The target is a DUF1795 domain-containing protein from Spirosoma.

Target sequence: MEPKNLPPTNYLFRFEGGNDNSYAFTTSTGIAYLVRFKPTPYIISEEWVFHTDVYELVIDLVDNPTGKPPTLDLVIPATLAAIIRDFYARTSLAITIYICDSSDGRQKSRERKFASWFQTYNPGTMVRFDYMIQDHTDGQSYYITLITSLWNPHIHDIISEFQRVADGYNDPK

Starting minibinder sequence: QLISILVSPDNKDPLKELLDFFKREYEDARRAFERNPDDDDVRARYNRARVIYEEFLESYLSQ

Co-folded model of the target and the binder:
Amino acid sequence: MEPKNLPPTNYLFRFEGGNDNSYAFTTSTGIAYLVRFKPTPYIISEEWVFHTDVYELVIDLVDNPTGKPPTLDLVIPATLAAIIRDFYARTSLAITIYICDSSDGRQKSRERKFASWFQTYNPGTMVRFDYMIQDHTDGQSYYITLITSLWNPHIHDIISEFQRVADGYNDPK
Amino acid sequence: QLISILVSPDNKDPLKELLDFFKREYEDARRAFERNPDDDDVRARYNRARVIYEEFLESYLSQ
Repeated sequence: MEPKNLPPTNYLFRFEGGNDNSYAFTTSTGIAYLVRFKPTPYIISEEWVFHTDVYELVIDLVDNPTGKPPTLDLVIPATLAAIIRDFYARTSLAITIYICDSSDGRQKSRERKFASWFQTYNPGTMVRFDYMIQDHTDGQSYYITLITSLWNPHIHDIISEFQRVADGYNDPK
Repeated sequence: QLISILVSPDNKDPLKELLDFFKREYEDARRAFERNPDDDDVRARYNRARVIYEEFLESYLSQ
């Protein structure tokens, strides 16, 4: 019977900083990821003091020495959750936007995986709002996830402003 | 606690879902306080939950 010595639940990652608040980690198979929280202060009205708290979460696979599409690795979502917790420890009032990449037509599938990961690994002080936006200029639907702290004092206004912005895309005025 | 809210035409009031969550937390914290009023952690939870709920409700009713 094997001893009950559990491995770490996430990969070791580094906060590398910079303008995009970059994090880096490498998987056990040598796949390198870069995770960035990119400031996007103009996505909502500048009249809101919290407009500078908006960041876009971008997850890039930057090196894959295996030469094959990545296989299932459940340590990756645990690592992403740990990175998000670290970012919020540094920037407690952050408003994080995740936009599914629509370039290959798989944006709904990636959104469902992100939502499942978030539900599984971030059971705390966060709220998630899911928006679907139809961009009439390219005929595509975009799936946008907004994440912020339940304790954000601006939470009512954040939700209201993002709803207003989303309504503007879905119902041209 | 994780709260997931879909913003869509089928959900006409996503802020109400969050208000209901804060109301439930306030009620739970109040009941816990009533059962154990001398516990400092229980009292602190109750006071925090009350303030959060009351402030959100005020904002909600003012929109």

Every structure and binding effect described here is predicted by computation, not measured.

Suppose the binder's Tyr60 is changed to Leu. Is this mutant predicted to bind about as well as the starting design? No, it fares far worse. Tyr60, in the binder's second helix, only grazes the target's His156, yet with Leu no reliable bound arrangement emerges. So light a contact does not explain so large a loss.

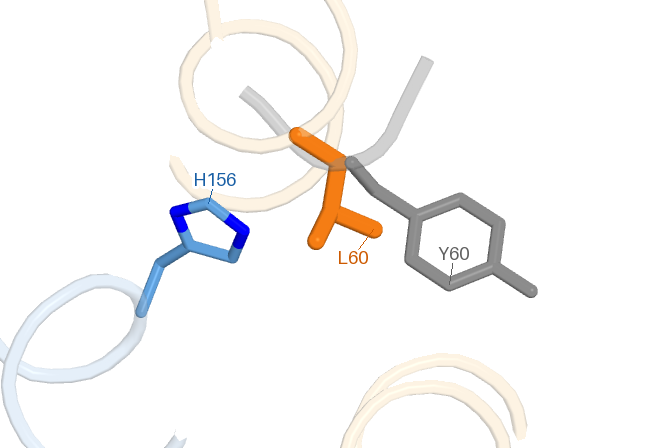
Tyr60 to Leu beside the target's His156, with the old side chain gray, the new one orange and target residues blue. Throughout, dashed lines are the polar contacts of just the one model drawn; a bond that most other predictions lack is treated as absent in the text.

A quick check on Phe22 to Leu: predicted gain, loss or wash? A loss. In the binder's first helix, Phe22 rests against the target's Leu150, while the mutant has no dependable placement. Leu is also hydrophobic, so the ring's reach or flat shape may be what matters.

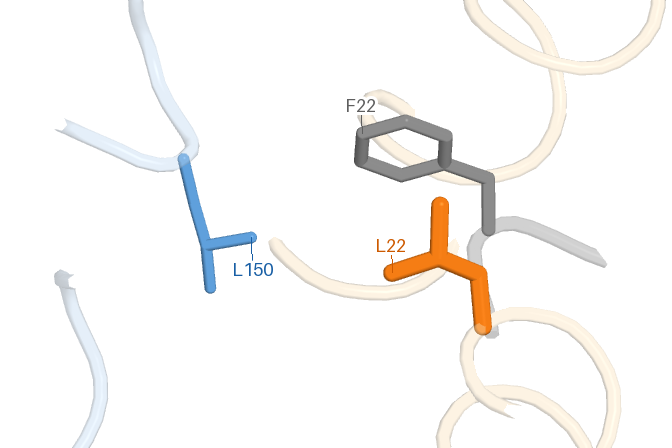
Phe22 to Leu, with the target's Leu150.

True or false: Pro14 to Asn together with Ser59 to Tyr is expected to favor binding. False; the pair strongly disfavors it. Pro14, in the first helix, touches the target's Gln163, and Ser59, in the second, touches its His156. The mutant cannot be placed with confidence. Losing proline's rigidity or crowding His156 could be responsible, but the two edits cannot be separated.

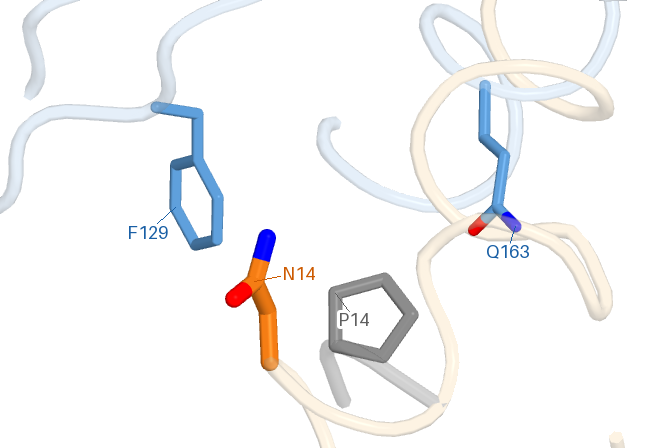
Pro14 to Asn, overlaid on the earlier design's pose, with the target's Phe129 and Gln163.

How does Phe56 to Tyr look for predicted binding? Very poor. Phe56, in the second helix, lies against the target's helical Ile155 and His156, and with Tyr the binding arrangement becomes uncertain. The only addition is a hydroxyl, which suggests this spot lacks the room or a hydrogen-bond partner for it.

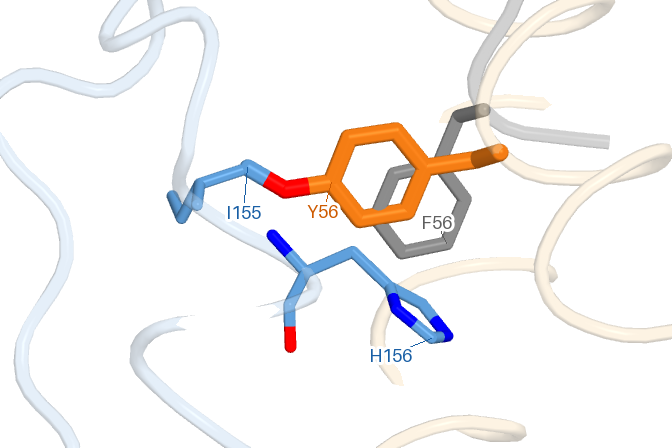
Phe56 to Tyr, with the target's Ile155 and His156.

What is the verdict on Leu2 to Thr with Phe56 to Leu: a help, a hindrance or neither for modelled binding? A major hindrance. Leu2, in the binder's opening loop, only brushes the target's Asn122 and Gly124, and no convincing complex forms for the mutant. Removing the ring that covers the target's Ile155 and His156 is a plausible cause, though Thr2 may contribute.

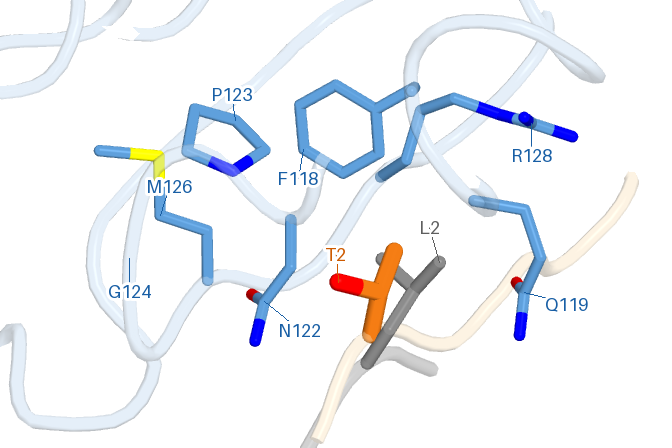
Leu2 to Thr, with target residues including Phe118, Asn122, Gly124 and Met126.

The Pro14 to Ile mutant and the best design so far are predicted to bind about equally: true or false? False; the mutant does worse. Proline sits against the target's Gln163, whereas Ile leaves the binder's position in doubt. Perhaps proline's constrained backbone helps start the first helix, a job neither Ile nor Asn would do as well.

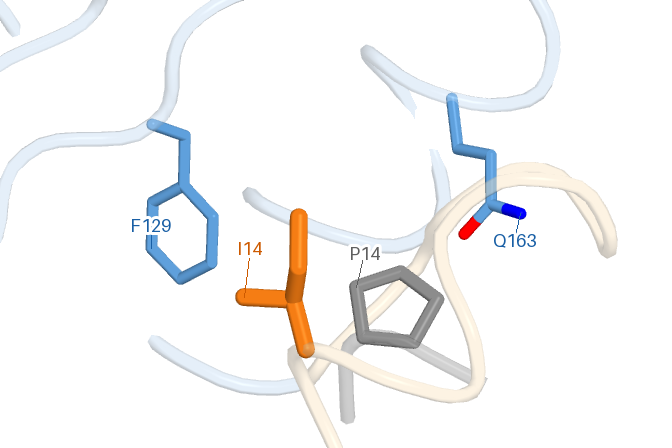
Pro14 to Ile, overlaid on the earlier design's pose, with the target's Phe129 and Gln163.

Is Phe22 to Trp a predicted gain, loss or wash? A loss. Phe22 meets the target's Leu150, but the larger Trp yields no trustworthy complex. Since Leu also loses ground, this position seems to suit a single six-membered ring.

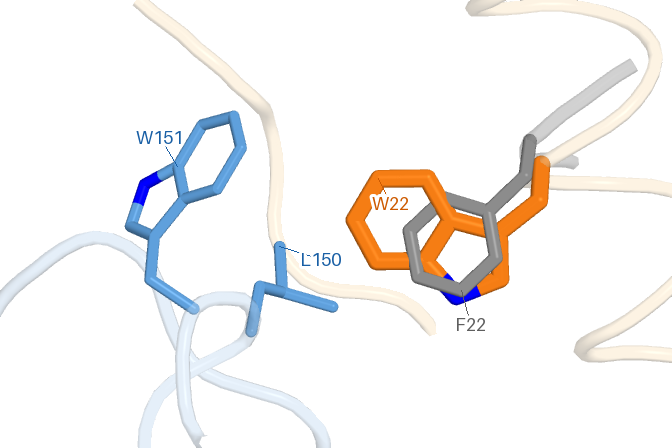
Phe22 to Trp, with the target's Leu150 and Trp151.

True or false: Leu6 to Tyr would favor binding in the prediction. True, and this mutant becomes the best design so far. On the binder's strand, Leu6 hardly reaches the target's Asp130, while Tyr6 lies against it. A longer side chain with a polar tip probably makes a better neighbor for this acidic strand residue.

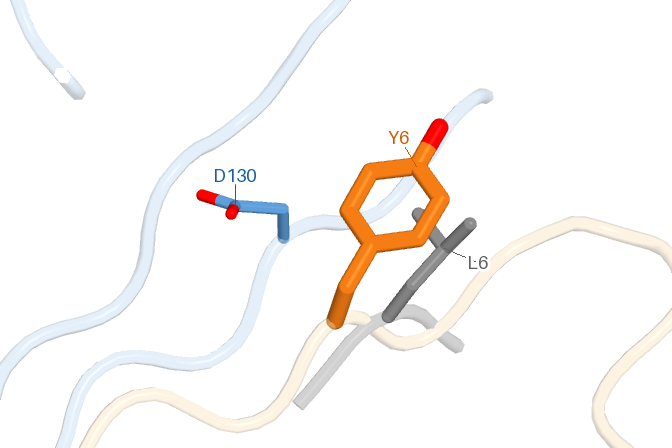
Leu6 to Tyr, with the target's Asp130.

How does Ile52 to Phe look for computed binding? Promising: it improves, and Phe52 is carried forward with Tyr6. Both side chains at this second-helix position contact the target's Trp151, but a ring likely fits its broad indole better. The binder's Phe22 now reaches Trp151 too. The gain comes despite losing a backbone hydrogen bond from Ile3 to the target's Met126 and a contact from Leu18 to the target's Ile155.

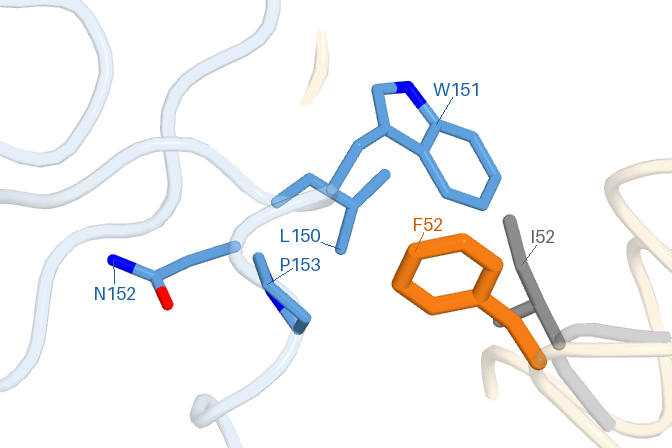
Ile52 to Phe, with the target's Leu150, Trp151, Asn152 and Pro153.

Would Ser59 to Asp be expected to help binding, hinder it or neither? Neither, really, so Ser59 stays. Asp touches the target's His156 as Ser does, and the binder's Ile3 regains its backbone bond to Met126. However, the new negative charge sits near the target's Asp157, and that repulsion may cancel any benefit.

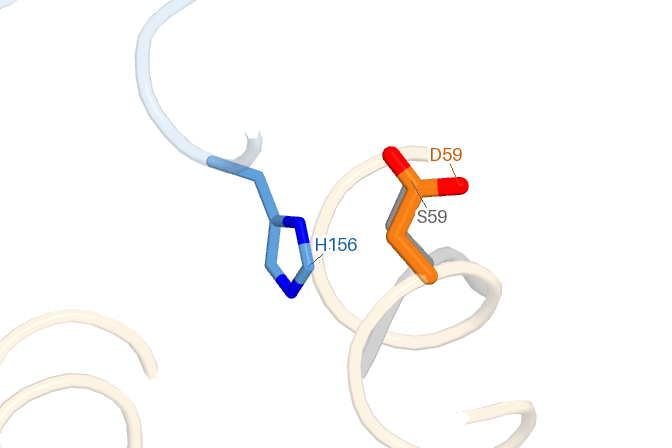
Ser59 to Asp, with the target's His156.

Is a mutant with Ser4 to Phe and Arg48 to Leu predicted to match the best design so far? No, it is far worse. In the opening loop, Ser4 scarcely meets the target, whereas Phe4 presses on its Phe118, Gln119, Asn122 and Arg128. The binder's Leu2, Ile3 and Leu18 also gain contacts. In the second helix, though, Arg48 lies against the target's Trp151, and Leu48 makes no lasting contact. That loss may outweigh the additions, although Phe4 could itself be harmful.

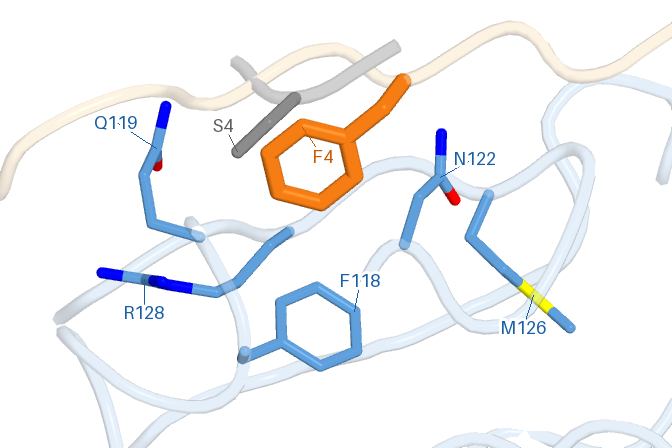
Ser4 to Phe, with the target's Phe118, Gln119, Asn122, Met126 and Arg128.

Gain, loss or wash in predicted binding for Ser4 to Asp with Phe56 to Met? A large loss. Asp4 reaches the target's Asn122, and the binder's Ile5 picks up the target's Leu150. Met56 keeps the contact with His156 but gives up Ile155, and the binder's Gln63 loses its hydrogen bond to His156. A flexible Met may cover that helix less well than Phe, but Asp4 cannot be cleared of blame.

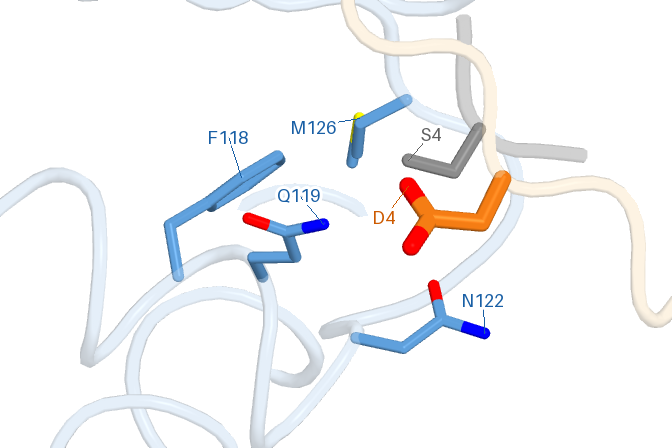
Ser4 to Asp, with the old binder overlaid on the new pose and the target's Phe118, Gln119, Asn122 and Met126.

True or false: Phe52 to Tyr is modelled to favor binding. False; it disfavors it. Tyr52 still rests on the target's Trp151, and the backbone bond from the binder's Ile3 to Met126 returns, so the contacts do not explain the decline. One possibility is that the hydroxyl is partly buried without a partner.

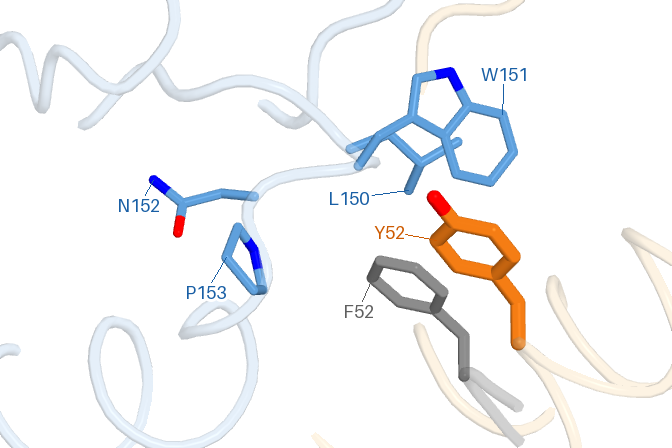
Phe52 to Tyr, with the target's Leu150, Trp151, Asn152 and Pro153.

How does Arg48 to Ile look in the binding prediction? Very poor. Arg48 reaches the target's Trp151, but Ile48, like Leu48, makes no stable contact with the target. The binder's Phe22 also loses the target's Ile155, while Leu18 gains it. With this edit made alone, Arg48 clearly matters, probably because its long, positively charged side chain can lie against the electron-rich indole.

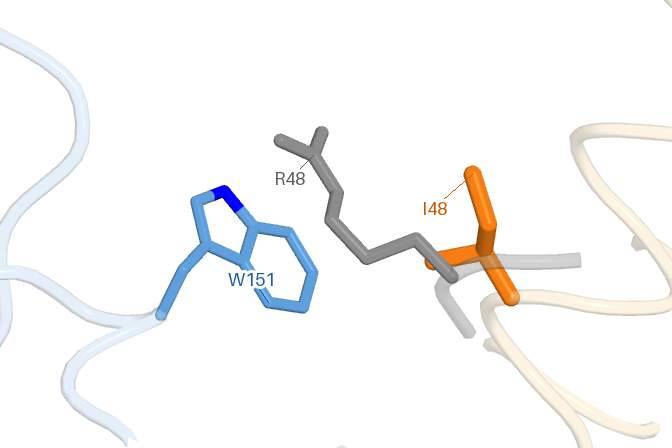
Arg48 to Ile, with the target's Trp151.

And the predicted verdict on Ile5 to Val with Val7 to Ile: help, hindrance or neither? A help, and both edits are kept. These strand positions retain their contacts with the target's Val127 and Phe129, respectively. Val5 now also makes backbone hydrogen bonds to the target's Met126 and Arg128, and Ile7 to its Arg128 and Asp130. Elsewhere, the binder's Ile3 and Leu18 recover Met126 and Ile155, while Gln63 loses its bond to His156. Shifting bulk along the strand may let the two backbones pair more closely, though neither edit can take the credit alone.

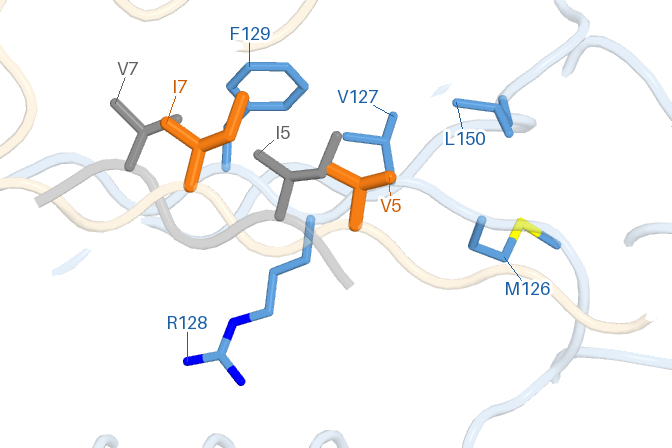
Ile5 to Val and Val7 to Ile, with the target's Met126 through Phe129 and Leu150.

Phe22 to Tyr leaves predicted binding about where it is: true or false? False; the mutant is better and becomes the best design so far. Tyr22 keeps Phe's contacts with the target's Leu150, Trp151 and Ile155, and adds a hydrogen bond to the Leu150 backbone. The binder's Ile7 gains the target's Val127, and Leu18 trades Ile155 for Val127 and Ile159. Unlike Leu or Trp, Tyr preserves the six-membered ring, and its hydroxyl likely pays off because a partner is within reach.

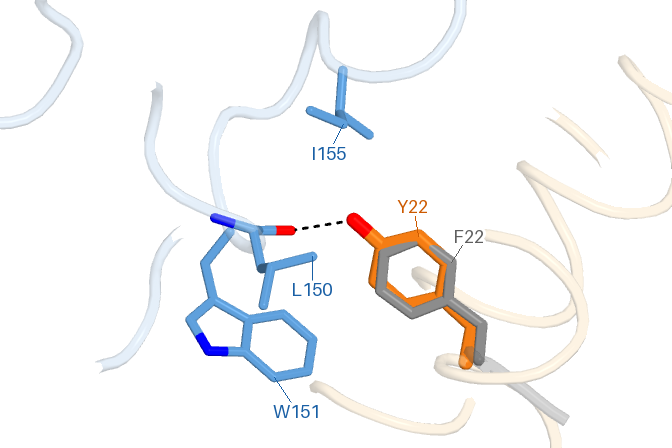
Phe22 to Tyr, with the target's Leu150, Trp151 and Ile155.

Is Lys12 to Glu with Phe56 to Lys an expected gain, loss or wash? A large loss. Lys12, in a binder loop, only skims the target's Gln163, and Glu12 makes no persistent contact. Lys56 still touches the target's His156 and hydrogen-bonds to its Pro153 backbone, but no longer covers Ile155. Neighboring contacts rearrange: the binder's Tyr22 loses Ile155 as Leu18 gains it, Pro14 shifts from Gln163 to Ile159, and Ser59 hydrogen-bonds to His156. New polar bonds seem a poor exchange for the ring, although Glu12 may share the blame.

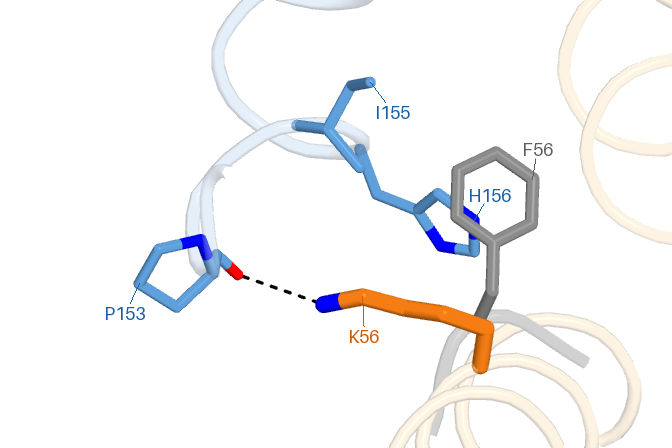
Phe56 to Lys, with the target's Pro153, Ile155 and His156.

The best design overall carries Val5, Tyr6, Ile7, Tyr22 and Phe52. It is predicted to bind far better than the starting design, with a confidently modelled interface.

Final sequence: QLISVYISPDNKDPLKELLDFYKREYEDARRAFERNPDDDDVRARYNRARVFYEEFLESYLSQ

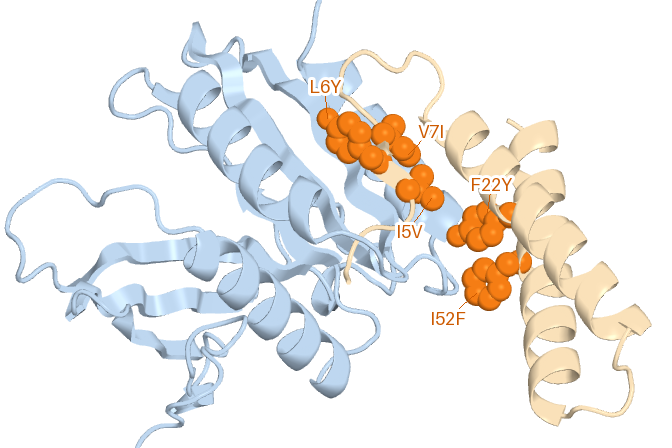
The final complex, with the target pale blue, the binder pale orange and side chains that differ from the start as orange spheres.

The predictions favor a binder strand that pairs with the target's backbone from Met126 to Asp130. Branched, hydrophobic Val5 and Ile7 cover the target's Val127 and Phe129, while Tyr6 contacts Arg128 and hydrogen-bonds to Asp130. Around the target's Leu150 and Trp151, they favor Tyr22 with its satisfied hydroxyl, a plain Phe ring at 52 and the long, charged Arg48, supported by Phe21 and Glu25. Along the target's helix from Ile155 to Gln163, they favor Phe56 and rigid Pro14, with Leu15 and Leu18 adding hydrophobic contact.

The predictions argue against Leu or Trp at binder position 22, Ile at 14, shorter aliphatic side chains at 48, and added hydroxyls at 52 or 56. Every mutant lacking Phe56 fares far worse, though only Tyr is tried there alone. Asp at 59, near the target's Asp157, brings no advantage, and Tyr60 is best retained even though it makes little contact.